User: The target is the FKBP-type PPIase domain of trigger factor from Corynebacterium glutamicum.

Target sequence: GEFVTINITASIDGEKIEEATTEGLSYEIGSDDLIDGLDKALIGAKKDETVEFTSELANGEHKGKEAQISVEITATKQRELP

Starting minibinder: SDEAEAEAEIEGAGGSEAERKMRIIRRIHYYIIAFLFRGDRMSIRELRRILRILRFLERRLSEPEDPDEKLLRMARRAIREIRELIREKERAAQ

The two are predicted to dock like this:
């Protein structure tokens, strides 16, 4: 469905995962294309909100570890109602 | 093709060289994130698609005379890891 512009930060035990950090990403809510739990976390989220959730890494050096994901919503494609 | 689609995405918005570079950076991070969190569930076909796109984007990121060396290392690492996962899945399918 709807699109949002987001900044993503991921960390394990307080240590940032540089390759999993990005800003200004356009993401389609409901696509299930990126991170398990992201679409659920974005339900009802509004511009300038930050949502947090956890997701398990499926590959890479930290496979099997749980990462803390922080997502800041900087824009939405659905208009905010006045 | 996957590469042509990726090129259209970075070039189609137009703008400055800095803006084009940022689009490349965002797409590289997107596919690295997708691989890190979903890679084991991806099919060989999906992994090959991502591999082709990342190799294209890595080349484009390296074209400027002052490339982002840290991101290039990250992209190259992801490319290696995706190739390894493909080999593992191919072996398991035989």
């Amino acid at each position: 469905g709807e699109f949002v512009t987001i900044n993503i930060t991921a960390s394990i035990d307080g240590e940032k995962i540089e390759e999993a950090t990005t800003e200004g990403l356009s993401y389609e809510i409901g696509s299930d294309d990126l991170i398990d739990g992201l679409d659920k976390a974005l339900i009802g989220a509004k511009k300038d909100e930050t949502v947090e959730f956890t997701s398990e890494l499926a590959n890479g050096e930290h496979k099997g570890k749980e990462a803390q994901i922080s997502v800041e919503i900087t824009a939405t494609k659905q208009r905010e109602l006045p | 093709s996957d590469e042509a689609e990726a090129e259209a995405e970075i070039e189609g918005a137009g703008g400055s060289e800095a803006e084009r570079k940022m689009r490349i950076i965002r797409r590289i991070h997107y596919y690295i994130i997708a691989f890190l969190f979903r890679g084991d569930r991806m099919s060989i076909r999906e992994l090959r698609r991502i591999l082709r796109i990342l190799r294209f984007l890595e080349r484009r990121l390296s074209e400027p005379e002052d490339p982002d060396e840290k991101l290039l290392r990250m992209a190259r690492r992801a490319i290696r890891e995706i190739r390894e996962l493909i080999r593992e899945k191919e072996r398991a399918a035989q």

Model: All structures and binding changes here come from computer predictions, not laboratory measurements.

User: What does R77Y, in binder helix 4, do to affinity for the target?

Model: Nothing meaningful; predicted affinity holds steady. R77 forms a salt bridge with target E61, whereas tyrosine only grazes target G60 and E61. That charge pair seems dispensable, and the starting design remains the reference.

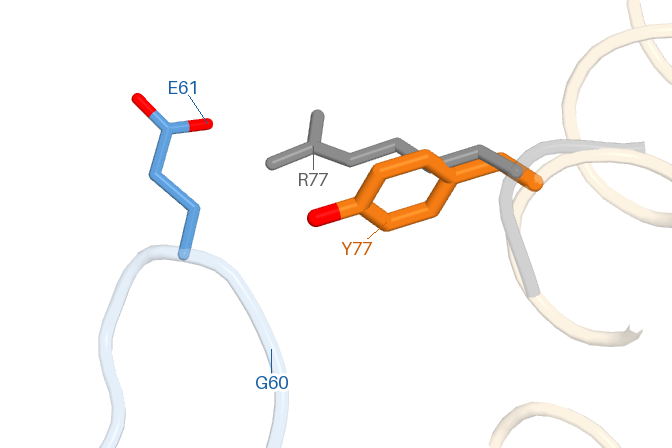
R77Y beside target G60 and E61, with the old side chain gray, the new one orange and target residues blue. Each close-up shows one of several predicted models, with close polar atoms joined by dashes; a bond that most other predictions lack is treated as absent in the text.

User: Does F37V, in binder helix 2, strengthen or weaken the complex?

Model: Neither, according to the prediction. F37 rests against target I35, S55, L57, A67 and I69, a largely hydrophobic patch, while the smaller valine reaches only I35. The contacts don't explain why losing so much packing costs so little. F37 stays.

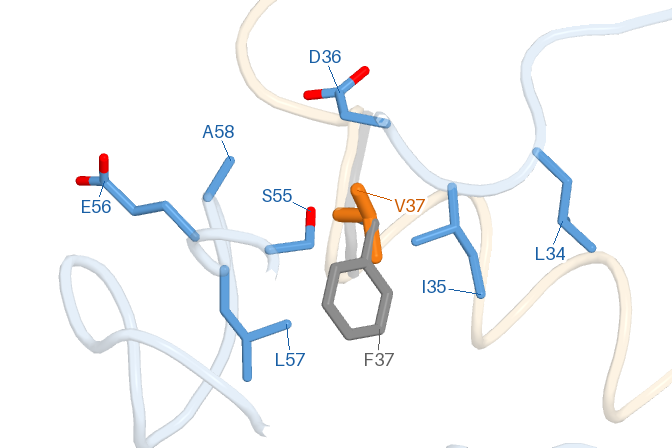
F37V with target I35, S55 and L57 among its neighbors.

User: Is binding gained or reduced with L36A?

Model: Neither; modelled binding is unchanged. L36, in helix 2, leans on target E19 and makes backbone hydrogen bonds with target A58 and N59. Alanine keeps only the A58 bond, but binder D40 also bonds to that backbone. Such bonds need no particular side chain, which may explain the tolerance. The reference keeps leucine.

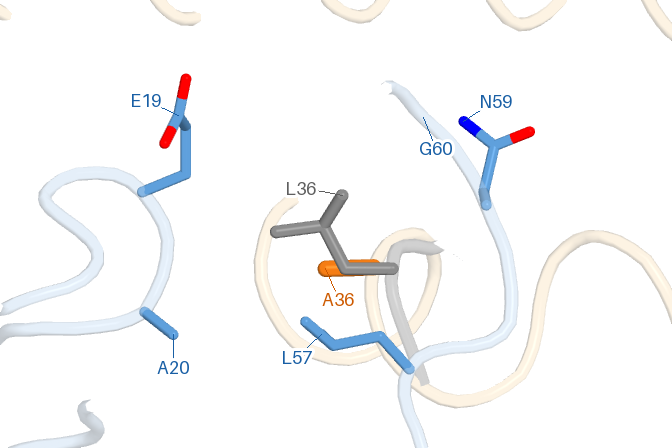
L36A near target E19, L57 and N59.

User: Does K70Y help or hurt?

Model: Neither, in the prediction. Lysine and tyrosine alike only brush target E18 from helix 4, so this position probably lies too far out to matter much. The mutation is not kept.

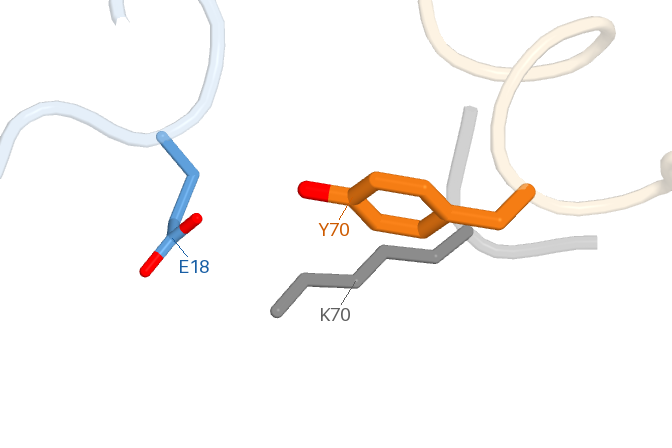
K70Y beside target E18.

User: I'm thinking about D40M for the binder. Is it worth it?

Model: Not for binding; no change is expected. D40, in helix 2, touches target A58 and pairs with target K63. Methionine gives up both, while its backbone and that of binder G39 hydrogen-bond to target N59. The changes may offset each other, and D40 stays.

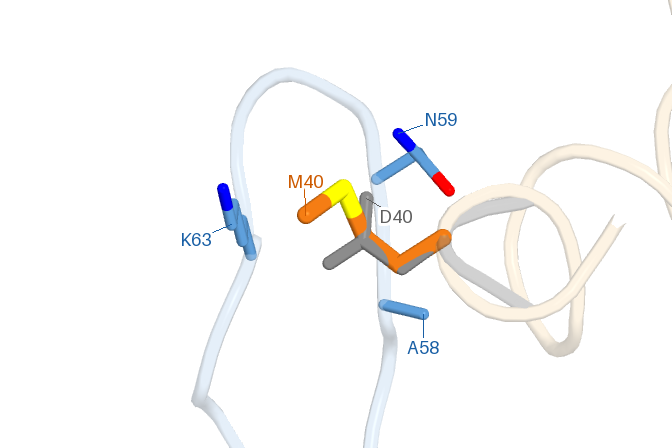
D40M with target A58, N59 and K63.

User: What does G39S do to affinity?

Model: It raises the predicted affinity. G39, in helix 2, has little contact with target A58 and N59, whereas serine hydrogen-bonds to N59. Binder R38 also gains a bond to the backbone of target D32, and binder R41 settles against target D36, though the salt bridge from binder D40 to target K63 goes. Serine plausibly helps by adding a small polar partner and restraining a flexible backbone. This design becomes the reference.

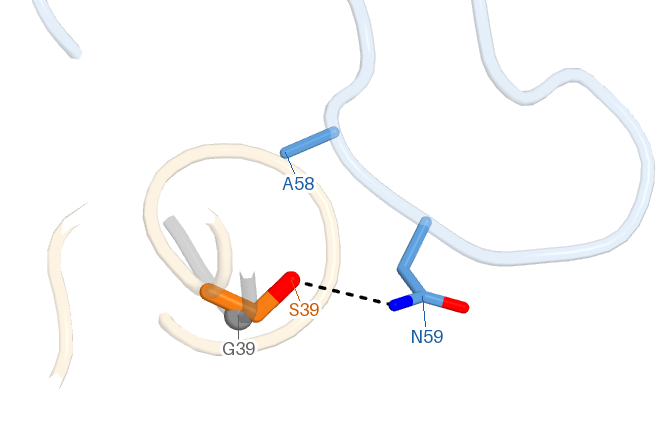
G39S next to target A58 and N59.

User: Does Y30F strengthen or weaken the complex?

Model: It is predicted to do neither. Y30, in helix 2, lies against target L25 and L34. Phenylalanine keeps both contacts and adds target D33, suggesting that this packing needs no hydroxyl. The reference is unchanged.

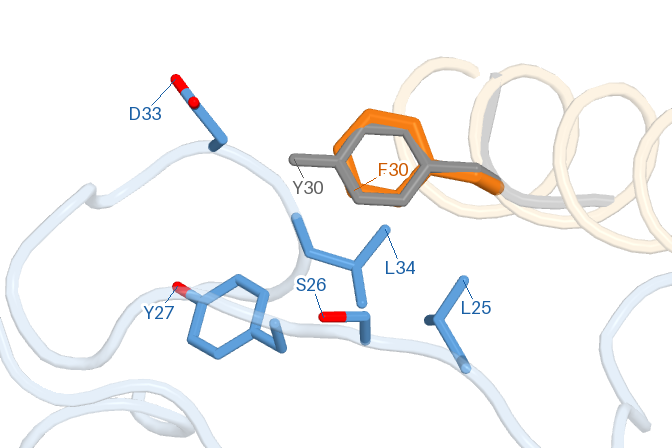
Y30F near target L25, D33 and L34.

User: Is binding gained or reduced with H29M?

Model: Gained, by the prediction. In the reference, H29 of helix 2 contacts target E19 and T22 and hydrogen-bonds to the E19 backbone. Methionine drops the bond but keeps both contacts; its flexible, nonpolar chain may fit their carbon atoms better. Nearby, binder Y30 gains a hydrogen bond to target D33, and binder A34 meets target L34. The reference now carries G39S and H29M.

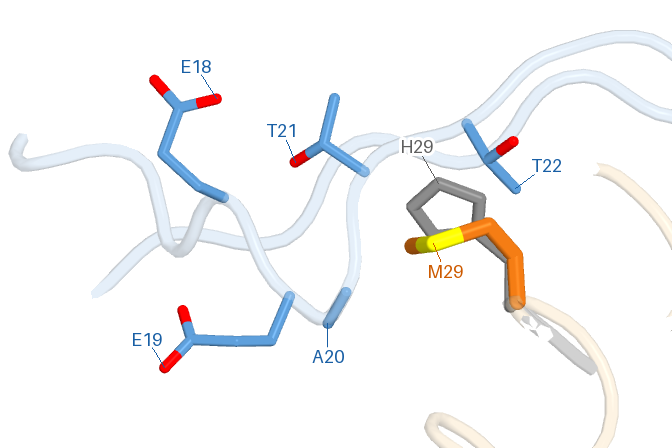
H29M alongside target E19, T21 and T22.

User: Does Y30H help or hurt?

Model: Neither is expected. Tyrosine now touches target L25, D33 and L34 and hydrogen-bonds to D33. Histidine loses L25 but keeps L34 and bonds to both the side chain and backbone of D33. The site seems to accept various aromatic rings, and Y30 stays.

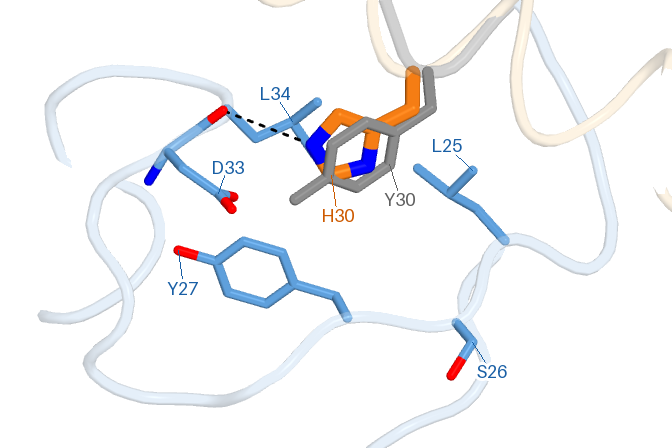
Y30H near target L25, D33 and L34.

User: Would F35N be worth making?

Model: Probably not; binding is predicted to fall sharply. F35, in helix 2, lies against target N59, and asparagine replaces that packing with a hydrogen bond to the same residue. A broad ring over the amide apparently offers much more than a small polar partner, which must shed water to bond. F35 stays.

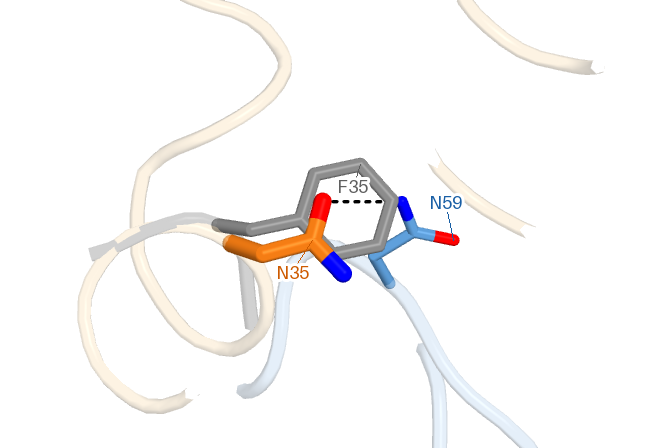
F35N beside target N59.

User: What does R41K do to affinity?

Model: Computed affinity stays about level. From helix 2, R41 forms salt bridges with target D32 and D36. Lysine keeps only the D36 bridge, but binder R38 also picks up D36. Either positive side chain appears to suit this acidic loop. The reference keeps arginine.

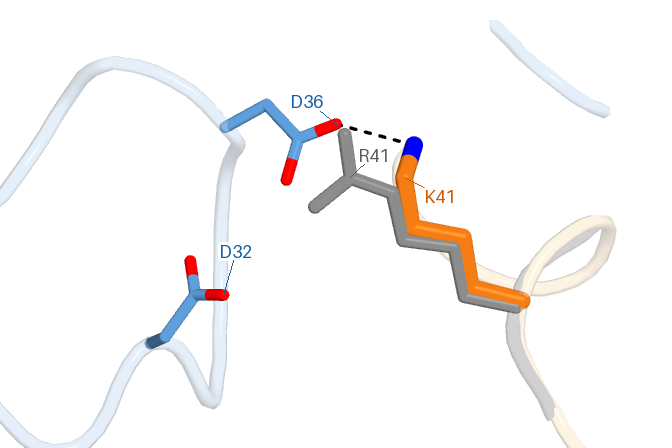
R41K with target D32 and D36.

User: Does E81N strengthen or weaken the complex?

Model: Neither, as modelled. Glutamate and asparagine both just skim target N59 and G60 from helix 4, so there is probably little for the charge to affect. The mutation is set aside.

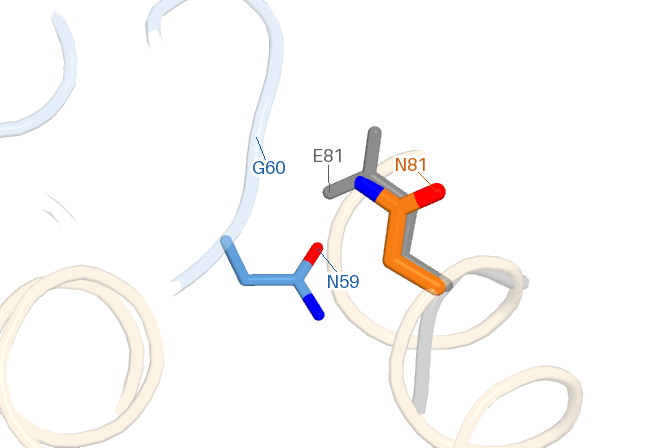
E81N near target N59 and G60.

User: Is binding gained or reduced with R38L?

Model: Predicted binding is greatly reduced. R38, in helix 2, lies along target D32, D33 and L34, making a salt bridge and a backbone hydrogen bond with D32. Leucine can make neither with its side chain. The binder shifts, placing L38 against target I8 and A20 and pulling binder M29 off target E19 and T22. Arginine likely anchors the helix to the acidic loop, and it stays.

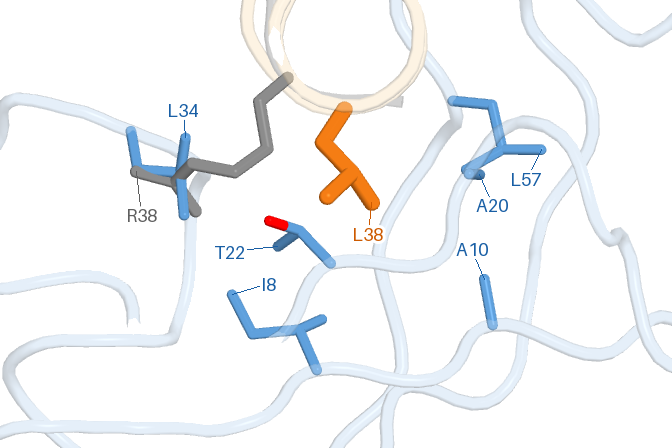
R38L near target I8 and A20, with the old binder laid onto the new pose.

User: Does M29N help or hurt?

Model: It hurts predicted binding. Methionine spans target E19 and T22, while the shorter asparagine touches and hydrogen-bonds to T22 but loses E19. The new bond apparently cannot replace the nonpolar packing, so M29 remains.

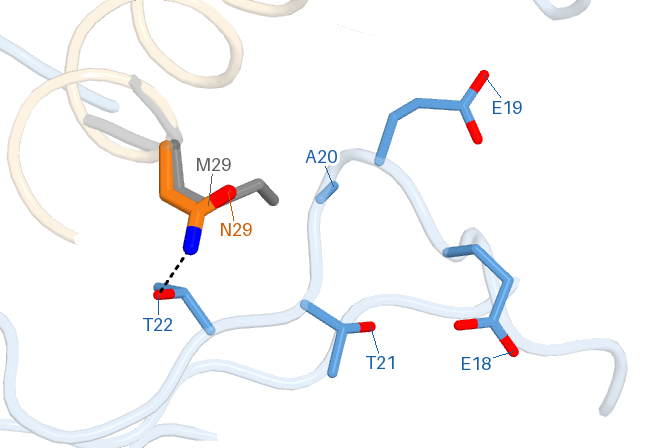
M29N alongside target E19 and T22.

User: And F35L, is that worth it?

Model: Probably not; weaker binding is expected. Leucine hardly reaches target N59, where phenylalanine sits snugly, and binder M29 and M74 both lose touch with target E19. The drop is smaller than with asparagine, suggesting that nonpolar character helps but the large, flat ring matters too. The reference keeps F35.

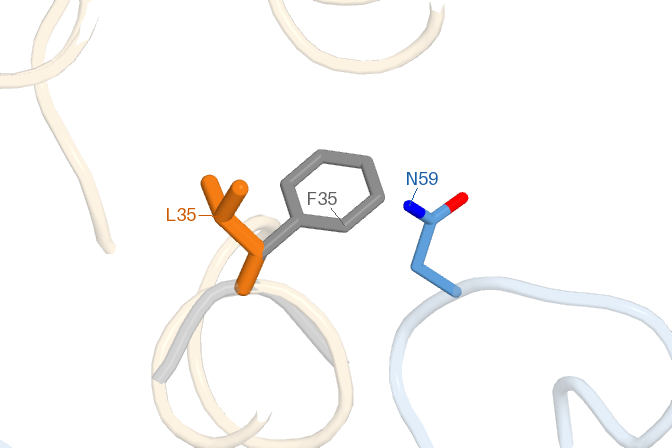
F35L beside target N59.

User: What does M29R do to affinity?

Model: It lowers the predicted affinity. Arginine keeps methionine's contact with target T22 and bonds to the backbone of target T21, but loses target E19 and forms no salt bridge with it. The bond from binder Y30 to target D33 also goes. Histidine, asparagine and arginine all hydrogen-bond here yet trail methionine, which points to a preference for nonpolar packing. M29 stays.

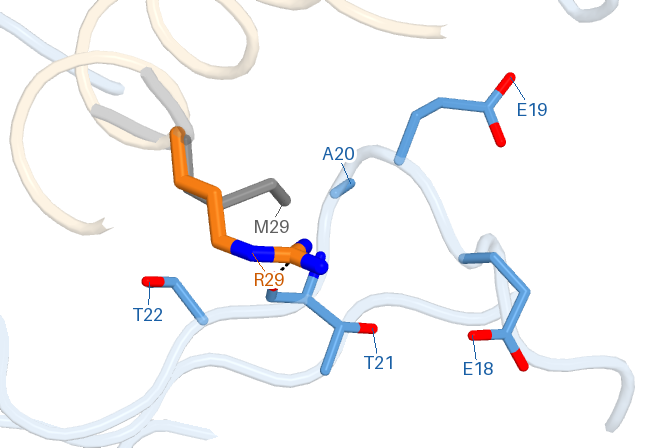
M29R alongside target E19, T21 and T22.

User: Which design comes out best overall?

Model: The one carrying G39S and H29M. It is predicted to bind far better than the starting design, with a confidently modelled interface.

Final sequence: SDEAEAEAEIEGAGGSEAERKMRIIRRIMYYIIAFLFRSDRMSIRELRRILRILRFLERRLSEPEDPDEKLLRMARRAIREIRELIREKERAAQ

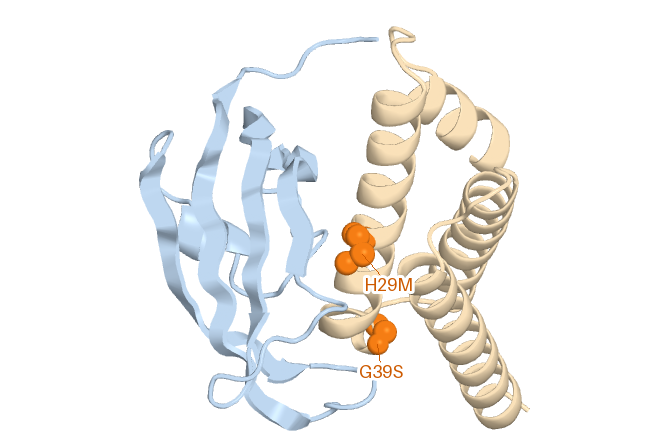
The whole final complex, with the target pale blue, the binder pale orange and side chains that differ from the start as orange spheres.

User: What does this target want from a binder?

Model: The predictions favor an interface carried by binder helix 2. They favor methionine at 29 across target E19 and T22, phenylalanine at 35 against target N59, arginine at 38 on the acidic loop around target D32, and serine at 39 bonding to N59. Binder I32 and I33 add packing, although no trial tests them.

Elsewhere the binder has more latitude. Position 30 accepts tyrosine, phenylalanine or histidine against target L34, and 41 takes either arginine or lysine near target D36. Smaller nonpolar residues are tolerated at 36 and 37, and the mutations tried at 40, 70, 77 and 81 make little difference.

The predictions argue against polar residues at 29, giving up the ring at 35, and replacing the arginine at 38 with a hydrophobic side chain. At 29 and 35, they favor close packing over an extra hydrogen bond.